Designing a nanobody against an XkdX family protein

A lone cysteine sits in the helical surface of our target, an XkdX family protein from Bacillota. Around it lie aromatic rings, threonines and charged side chains. What should a nanobody offer such a surface?

Target sequence: MTFKQAFFKIYDRKINAGEITFSQTGIKKDDFTRLCTEEGFVFDEETLEKISVTMKLTEAEKTMLSDTLEKDIVSK

Starting nanobody: QVQLVESGGGLVQAGGSLRLSCAASGSIGIIYLMGWYRQAPGKQRELVAAILKGVGIDYADSVKGRFTLSRDNAKNTVYLQMNSLKPEDTAVYYCNVATLRSYWGQGTQVTVSS

Structure prediction before any mutation:
């Protein structure tokens, strides 16, 4: 599972359930565009720390995202 | 599997207008982005305009107020209305549709003569 796949799995569920809005996330529109379009794009550390709070990530959701990042680091 | 059909490019004088369209077909999942990028010779591909699911429209600063992106959701088609064209808008324009994968059109040439 890629970072993009994990992120959108979480994002879609929370948006559809009315738990968050895009504006509440604090994600820059340009970064969201890059996530959609650029293969291998990952939010920077500042954005990742922010969304863990603003998107109300559970422990399981944080683990799902961090597992994709650790796998990418190991691959390099 | 997603196929993209682009149309609407061509040659136009500065100050003129063109309308690009891109229709997506096939096994289309959730679309997170539909829009256009462009690439001029010797330059990197850059965003022109994109509709972002749940977000709105992201325009490059260089085209704001001149270009308008719109979408027909029933047809999975995106349109780029390009007004007040300038020679610096000359590029190959690529349709981009992003699901969990990113799909690119073959490109259509837009040439703006002075």
């Amino acid at each position: 599972m890629t970072f993009k796949q994990a992120f959108f799995k979480i994002y879609d569920r929370k948006i559809n359930a009315g738990e968050i809005t895009f504006s509440q996330t604090g994600i820059k529109k340009d970064d969201f565009t890059r996530l959609c379009t650029e293969e291998g794009f990952v939010f920077d550390e500042e954005t990742l720390e922010k969304i863990s709070v603003t998107m109300k990530l559970t422990e399981a959701e944080k683990t799902m995202l961090s597992d994709t990042l650790e796998k990418d680091i190991v691959s390099k | 599997q997603v196929q993209l059909v682009e149309s609407g490019g061509g040659l136009v004088q500065a100050g003129g207008s063109l309308r690009l369209s891109c229709a997506a077909s096939g096994s289309i999942g959730i679309i997170y982005l539909m829009g256009w990028y462009r690439q001029a010779p010797g330059k990197q591909r850059e965003l022109v305009a994109a509709i972002l699911k749940g977000v709105g429209i992201d325009y490059a600063d260089s085209v704001k107020g001149r270009f308008t992106l719109s979408r027909d959701n029933a047809k999975n088609t995106v349109y780029l209305q390009m007004n007040s064209l300038k020679p610096e808008d000359t590029a190959v324009y690529y349709c981009n549709v992003a699901t969990l994968r990113s799909y690119w059109g073959q490109g259509t040439q837009v040439t703006v003569s002075s």

All structures and binding outcomes here are computer predictions, and none is a measurement. Residues are numbered sequentially along each chain, without an antibody numbering scheme.

At the start, the binder's CDR1 loop lies against target F8, D12, T33 and C36, the cysteine. CDR2 meets target F22, K29 and F32, while CDR3 reaches target K4, Q5, F8, C36 and T37, with the framework also touching T37. Every replacement is made in the binder, and each variant is compared with the reference, the best design up to that point.

1. Is the I30S variant predicted to bind the target worse than the reference? Prediction: No, it binds better, and becomes the reference. This CDR1 position only grazes target D12, before and after, and framework W104 loses its contact with target T37. The contacts do not explain the gain, though a small polar residue may suit the neighborhood of a carboxylate better than isoleucine does.

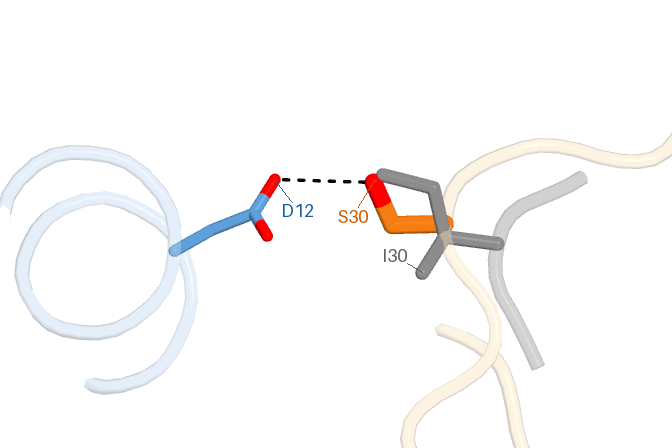
I30S beside target D12, with the old side chain in gray, the new one in orange and target residues in blue. Only one of the repeated predictions is pictured each time, with dashes for its possible hydrogen bonds; the text goes by what most predictions agree on, which may be fewer bonds.

2. Does L52Y make the binder less effective in the model? Prediction: Yes, far less effective. The CDR2 leucine rests against target F32, whereas with tyrosine no reliable bound arrangement emerges. A long, rigid ring may simply not fit here, but there are no new contacts to confirm that.

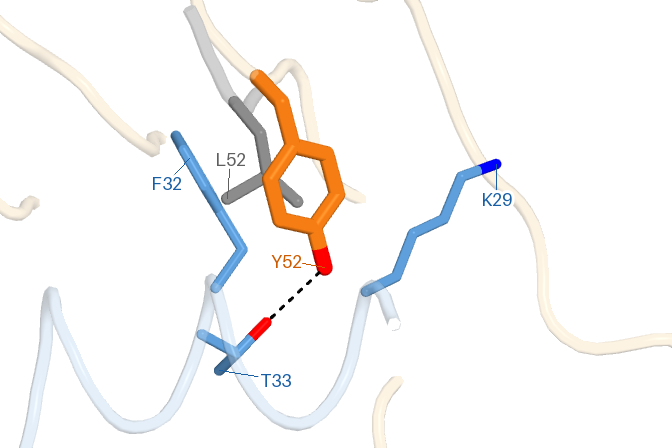
L52Y with target K29, F32 and T33.

3. Might the D58W variant be expected to bind more poorly? Prediction: Yes, poorer binding is expected. In CDR2, the aspartate lies against target K29, close to the like charge of target D30. Tryptophan removes that repulsion and still touches K29, but binder V55 loses target F32. Perhaps the bulky ring disturbs the loop, or an acid beside the lysine is worth keeping.

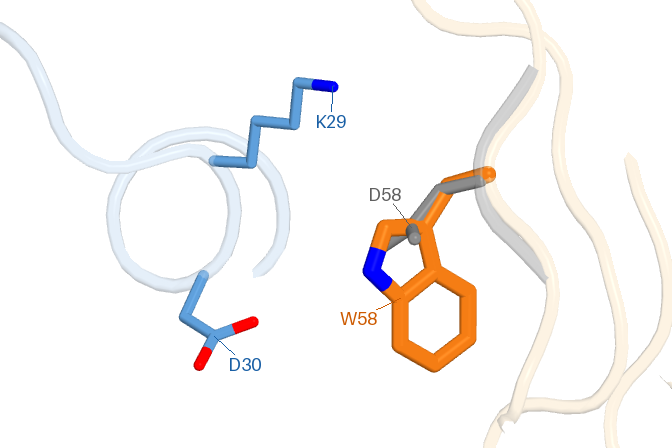
D58W with target K29 and D30.

4. In what direction, if any, would L52I move predicted binding? Prediction: Downward. Isoleucine keeps the leucine's contact with target F32 and adds T33, while binder D58 forms a salt bridge to target K29 and escapes target D30. However, binder L100 loses target F8. Branching nearer the backbone may shift how the whole nanobody sits, at a cost that outweighs these gains.

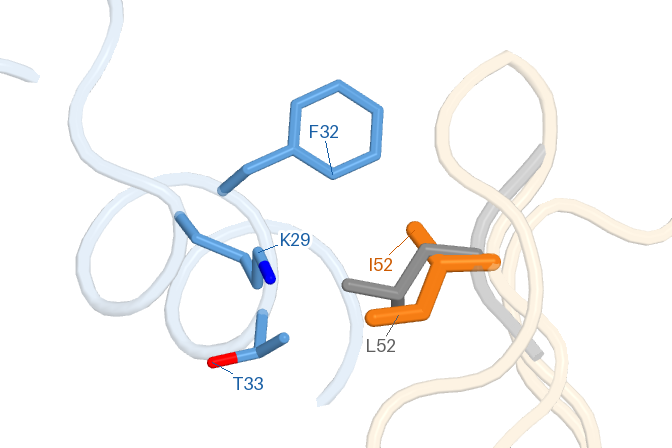
L52I with target K29, F32 and T33.

5. Is the V55A variant a worse binder than the reference in the model? Prediction: No, it is about equivalent, and the reference stands. The CDR2 valine touches target F22, K29 and F32. Alanine retains F22 and makes a backbone hydrogen bond to K29, and the backbone of binder L100 bonds to target K4. Valine's extra bulk appears dispensable, or the new bonds compensate.

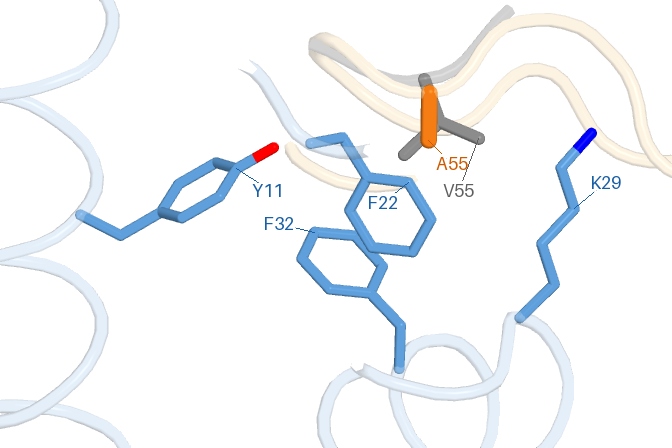
V55A with target Y11, F22, K29 and F32.

6. Does A98S weaken predicted binding? Prediction: No, it strengthens it greatly, and this variant becomes the reference. Like alanine, the CDR3 serine nestles against target C36, but it also hydrogen-bonds to that residue's backbone. Binder L52 gains target T33, while binder L33, V55 and D58 loosen from target T37, F32 and K29 respectively. The hydroxyl probably pays by satisfying a backbone polar group with little added bulk.

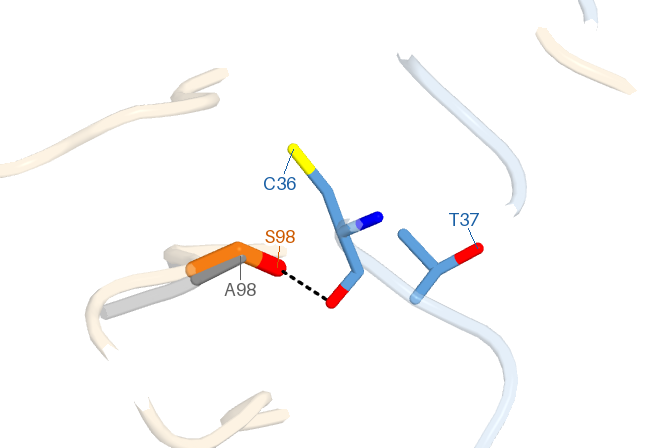
A98S with target C36 and T37.

7. Should we expect the L100W variant to bind more poorly? Prediction: Yes, far more poorly. The CDR3 leucine covers target Q5 and F8, but tryptophan keeps only Q5, and binder Y32 loses its hydrogen bond to target D12. New bonds from binder K53 to target N16 and binder S98 to target K4 do not make up the loss. The larger ring seems unable to take leucine's place against F8.

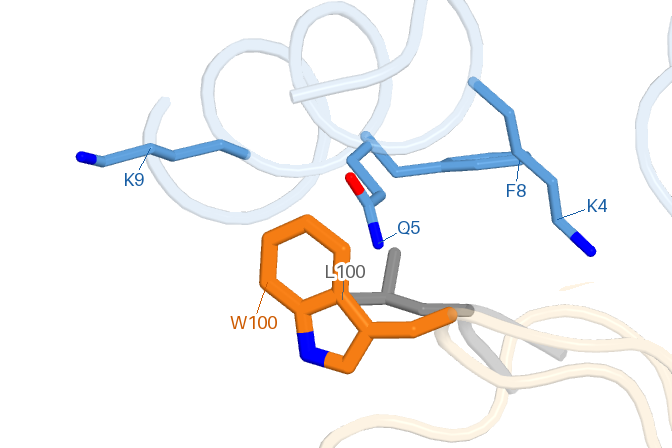
L100W with target K4, Q5, F8 and K9.

8. Which way, if any, would D58E move modelled binding? Prediction: It stays about where it is, so we keep D58. The aspartate now only brushes target K29, whereas the longer glutamate lies against it and forms a salt bridge. An exposed ion pair may earn little more than it costs in lost hydration and flexibility.

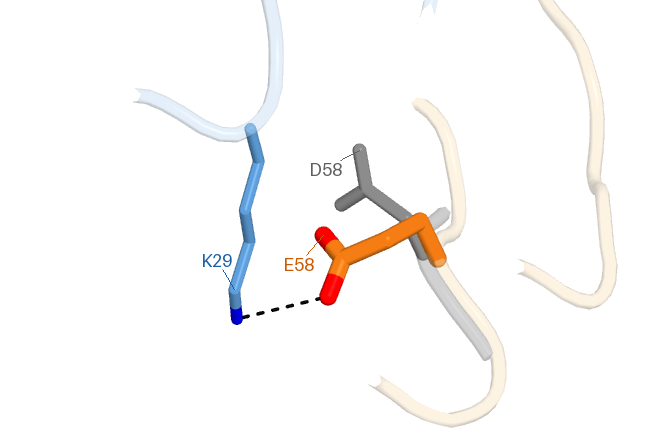
D58E with target K29.

9. Is the Y32F+R101G variant computed to bind worse than the reference? Prediction: No, it binds better, and both replacements carry forward. In CDR1, phenylalanine gives up tyrosine's hydrogen bond to target D12 but touches target Y11 as well as F8 and D12. In CDR3, arginine scarcely meets target K4, while glycine bonds to it through the backbone. Binder K53 also bonds to target N16, and binder L100 reaches target K9. Better aromatic packing and removal of a positive charge near a lysine are both plausible causes, and we cannot separate them.

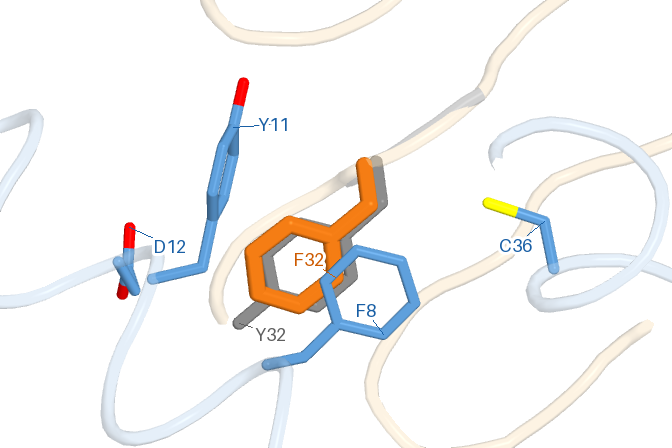
Y32F with target F8, Y11, D12 and C36.

10. Does F32L+V55I leave the binder less effective in the model? Prediction: Yes, less effective. Leucine at binder position 32 keeps target F8 and Y11 but trades D12 for C36. Isoleucine at 55 adds target F32 to valine's contacts with F22 and K29. Elsewhere, binder K53 gains target I15, and binder D58 and S98 pair with target K29 and K4. Losing the flat ring may outweigh all this, although either replacement could be responsible.

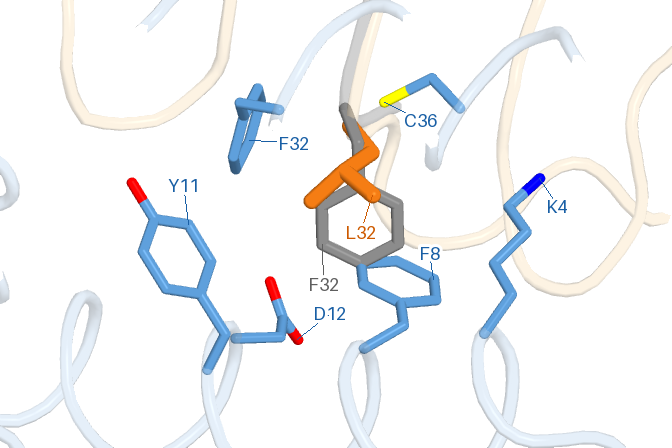
F32L with target K4, F8, Y11, D12, F32 and C36.

11. Might S102K be expected to weaken binding? Prediction: Yes, weaker binding is expected. The CDR3 serine hydrogen-bonds to the backbone of target C36; lysine instead forms a salt bridge with target E39. Binder S98 and T99 gain bonds to target K4, and binder L52 loses target T33. A long, positive side chain may be unwelcome so near K4.

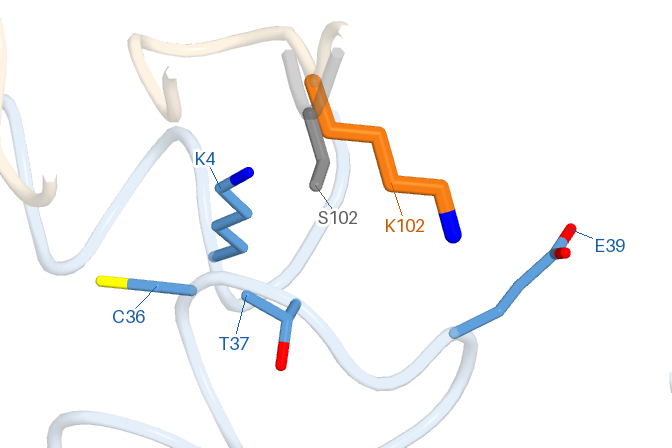
S102K with target K4, C36, T37 and E39.

12. In what direction, if any, would S98A shift predicted binding? Prediction: Downward. Alanine still touches target C36 but cannot make serine's hydrogen bond to its backbone. Binder L33 regains target T37, and binder L52 loses target T33. This reverses variant 6 in a later design and supports the inference that the hydroxyl matters.

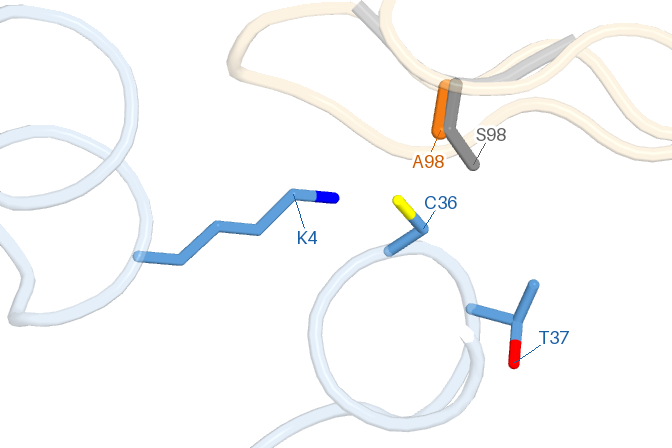
S98A with target K4, C36 and T37.

13. Is the S30P variant predicted to be a poorer binder than the reference? Prediction: No, it is roughly equivalent, and serine stays. In this reference the serine hydrogen-bonds to target D12, while proline simply leans against it. That bond therefore looks optional, and compactness may be what both residues offer over the original isoleucine.

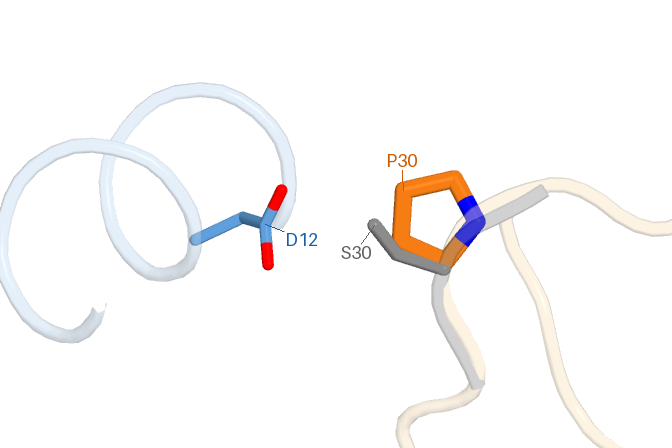
S30P with target D12.

14. Does S102D make the modelled binder less effective? Prediction: No, it is about equally effective, so the reference is unchanged. Aspartate loses serine's bond to the target C36 backbone and only skims target K4, C36 and T37, while binder S98 bonds to K4. Since serine's bond can go without harm, its loss alone probably does not explain the lysine result.

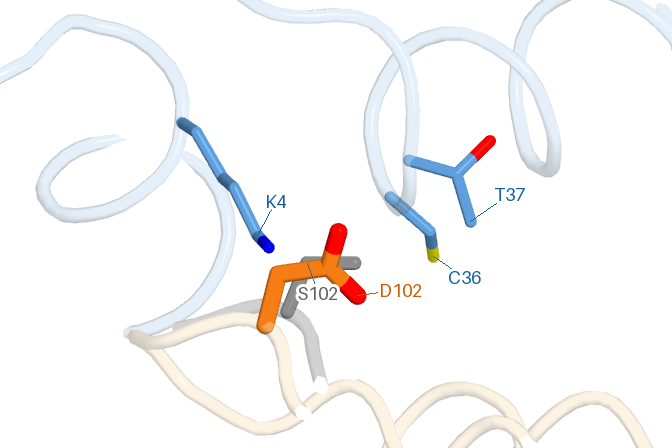
S102D with target K4, C36 and T37.

15. Would we expect the K53Y variant to bind more poorly? Prediction: Yes, much more poorly. This CDR2 lysine makes a salt bridge with target D12, a hydrogen bond to N16 and a backbone bond to Y11. Tyrosine hydrogen-bonds to all three and lies against target Y11, D12 and I15. Binder S98 and T99 gain target K4, and binder L52 loses target T33. Extra contact apparently cannot replace the positive charge facing D12.

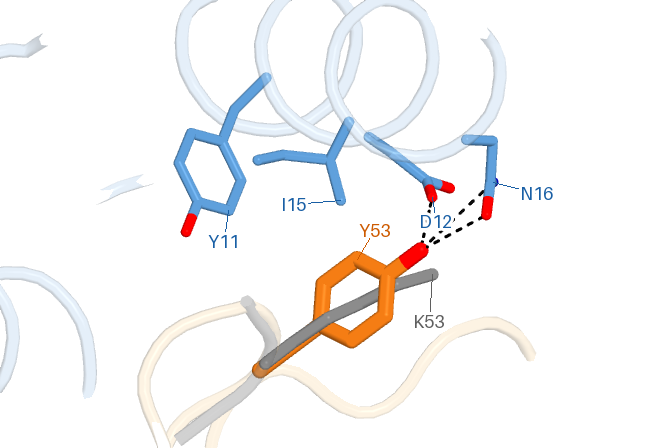
K53Y with target Y11, D12, I15 and N16.

16. Which way, if any, would N96Y+S102N move computed binding? Prediction: Neither way appreciably, and neither replacement is kept. In CDR3, asparagine 96 hardly reaches target T37, whereas tyrosine covers C36 and T37 and bonds to the C36 backbone. Position 102 gives up its own bond to that backbone for one to target K4. Among other shifts, binder Y37 bonds to target T37 and binder L52 loses target T33. Gains and losses may cancel.

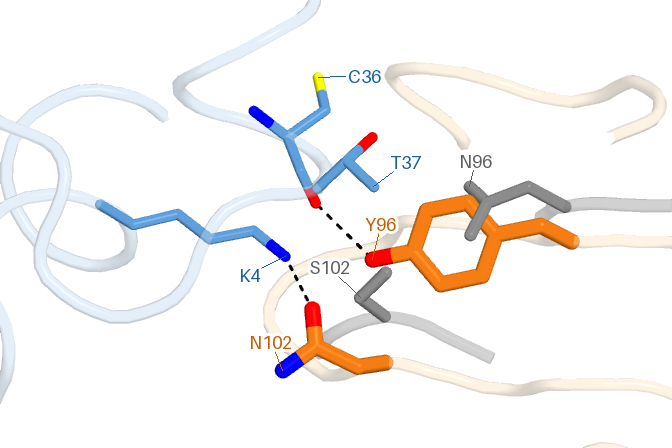
N96Y+S102N with target K4, C36 and T37.

17. Is the K53R+D58Y variant predicted to bind worse than the reference? Prediction: Yes, it binds worse. Arginine reproduces lysine's interactions with target Y11, D12 and N16. Tyrosine loses aspartate's contact with target K29 and finds no stable partner. That points toward position 58, where tryptophan also fared poorly, but arginine is never tested alone.

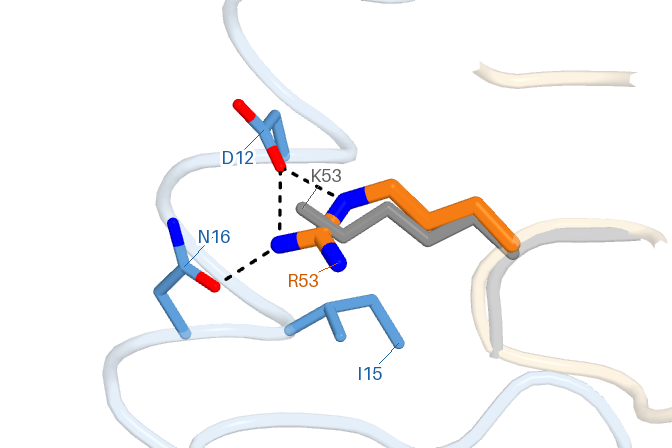
K53R with target D12, I15 and N16.

The best design overall is variant 9, which carries I30S+Y32F+A98S+R101G. It is predicted to bind far better than the starting nanobody, and its interface is modelled with confidence.

Final sequence: QVQLVESGGGLVQAGGSLRLSCAASGSIGSIFLMGWYRQAPGKQRELVAAILKGVGIDYADSVKGRFTLSRDNAKNTVYLQMNSLKPEDTAVYYCNVSTLGSYWGQGTQVTVSS

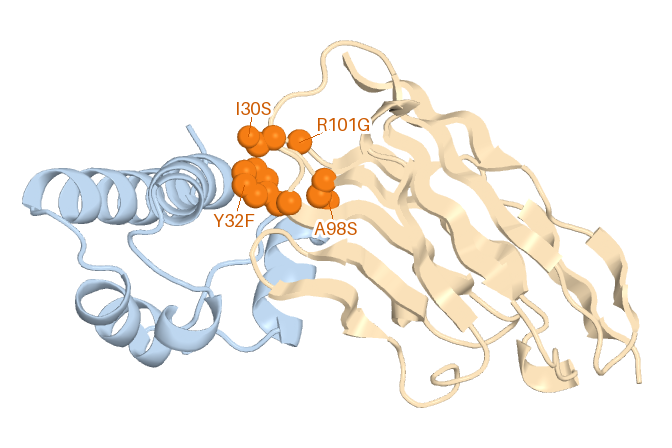
The whole final complex, with the target in pale blue, the binder in pale orange and side chains that differ from the start as orange spheres.

So what does this target want? The predictions favor serine at binder position 98, bonding to the backbone of target C36, and lysine at 53, facing target D12 and N16. They favor leucine at 52 against target F32 and T33, and leucine at 100 against target Q5, F8 and K9. Phenylalanine at 32, spanning target F8, Y11 and D12, and glycine at 101, beside target K4, are favored as a pair.

Other binder positions allow more choice: serine or proline at 30, valine or alanine at 55, either acid at 58, and serine or aspartate at 102. The predictions argue against large aromatic replacements at 52, 53, 58 and 100, isoleucine at 52 and lysine at 102. On this surface, they favor side chains of fitting size and charge over those that merely add contacts.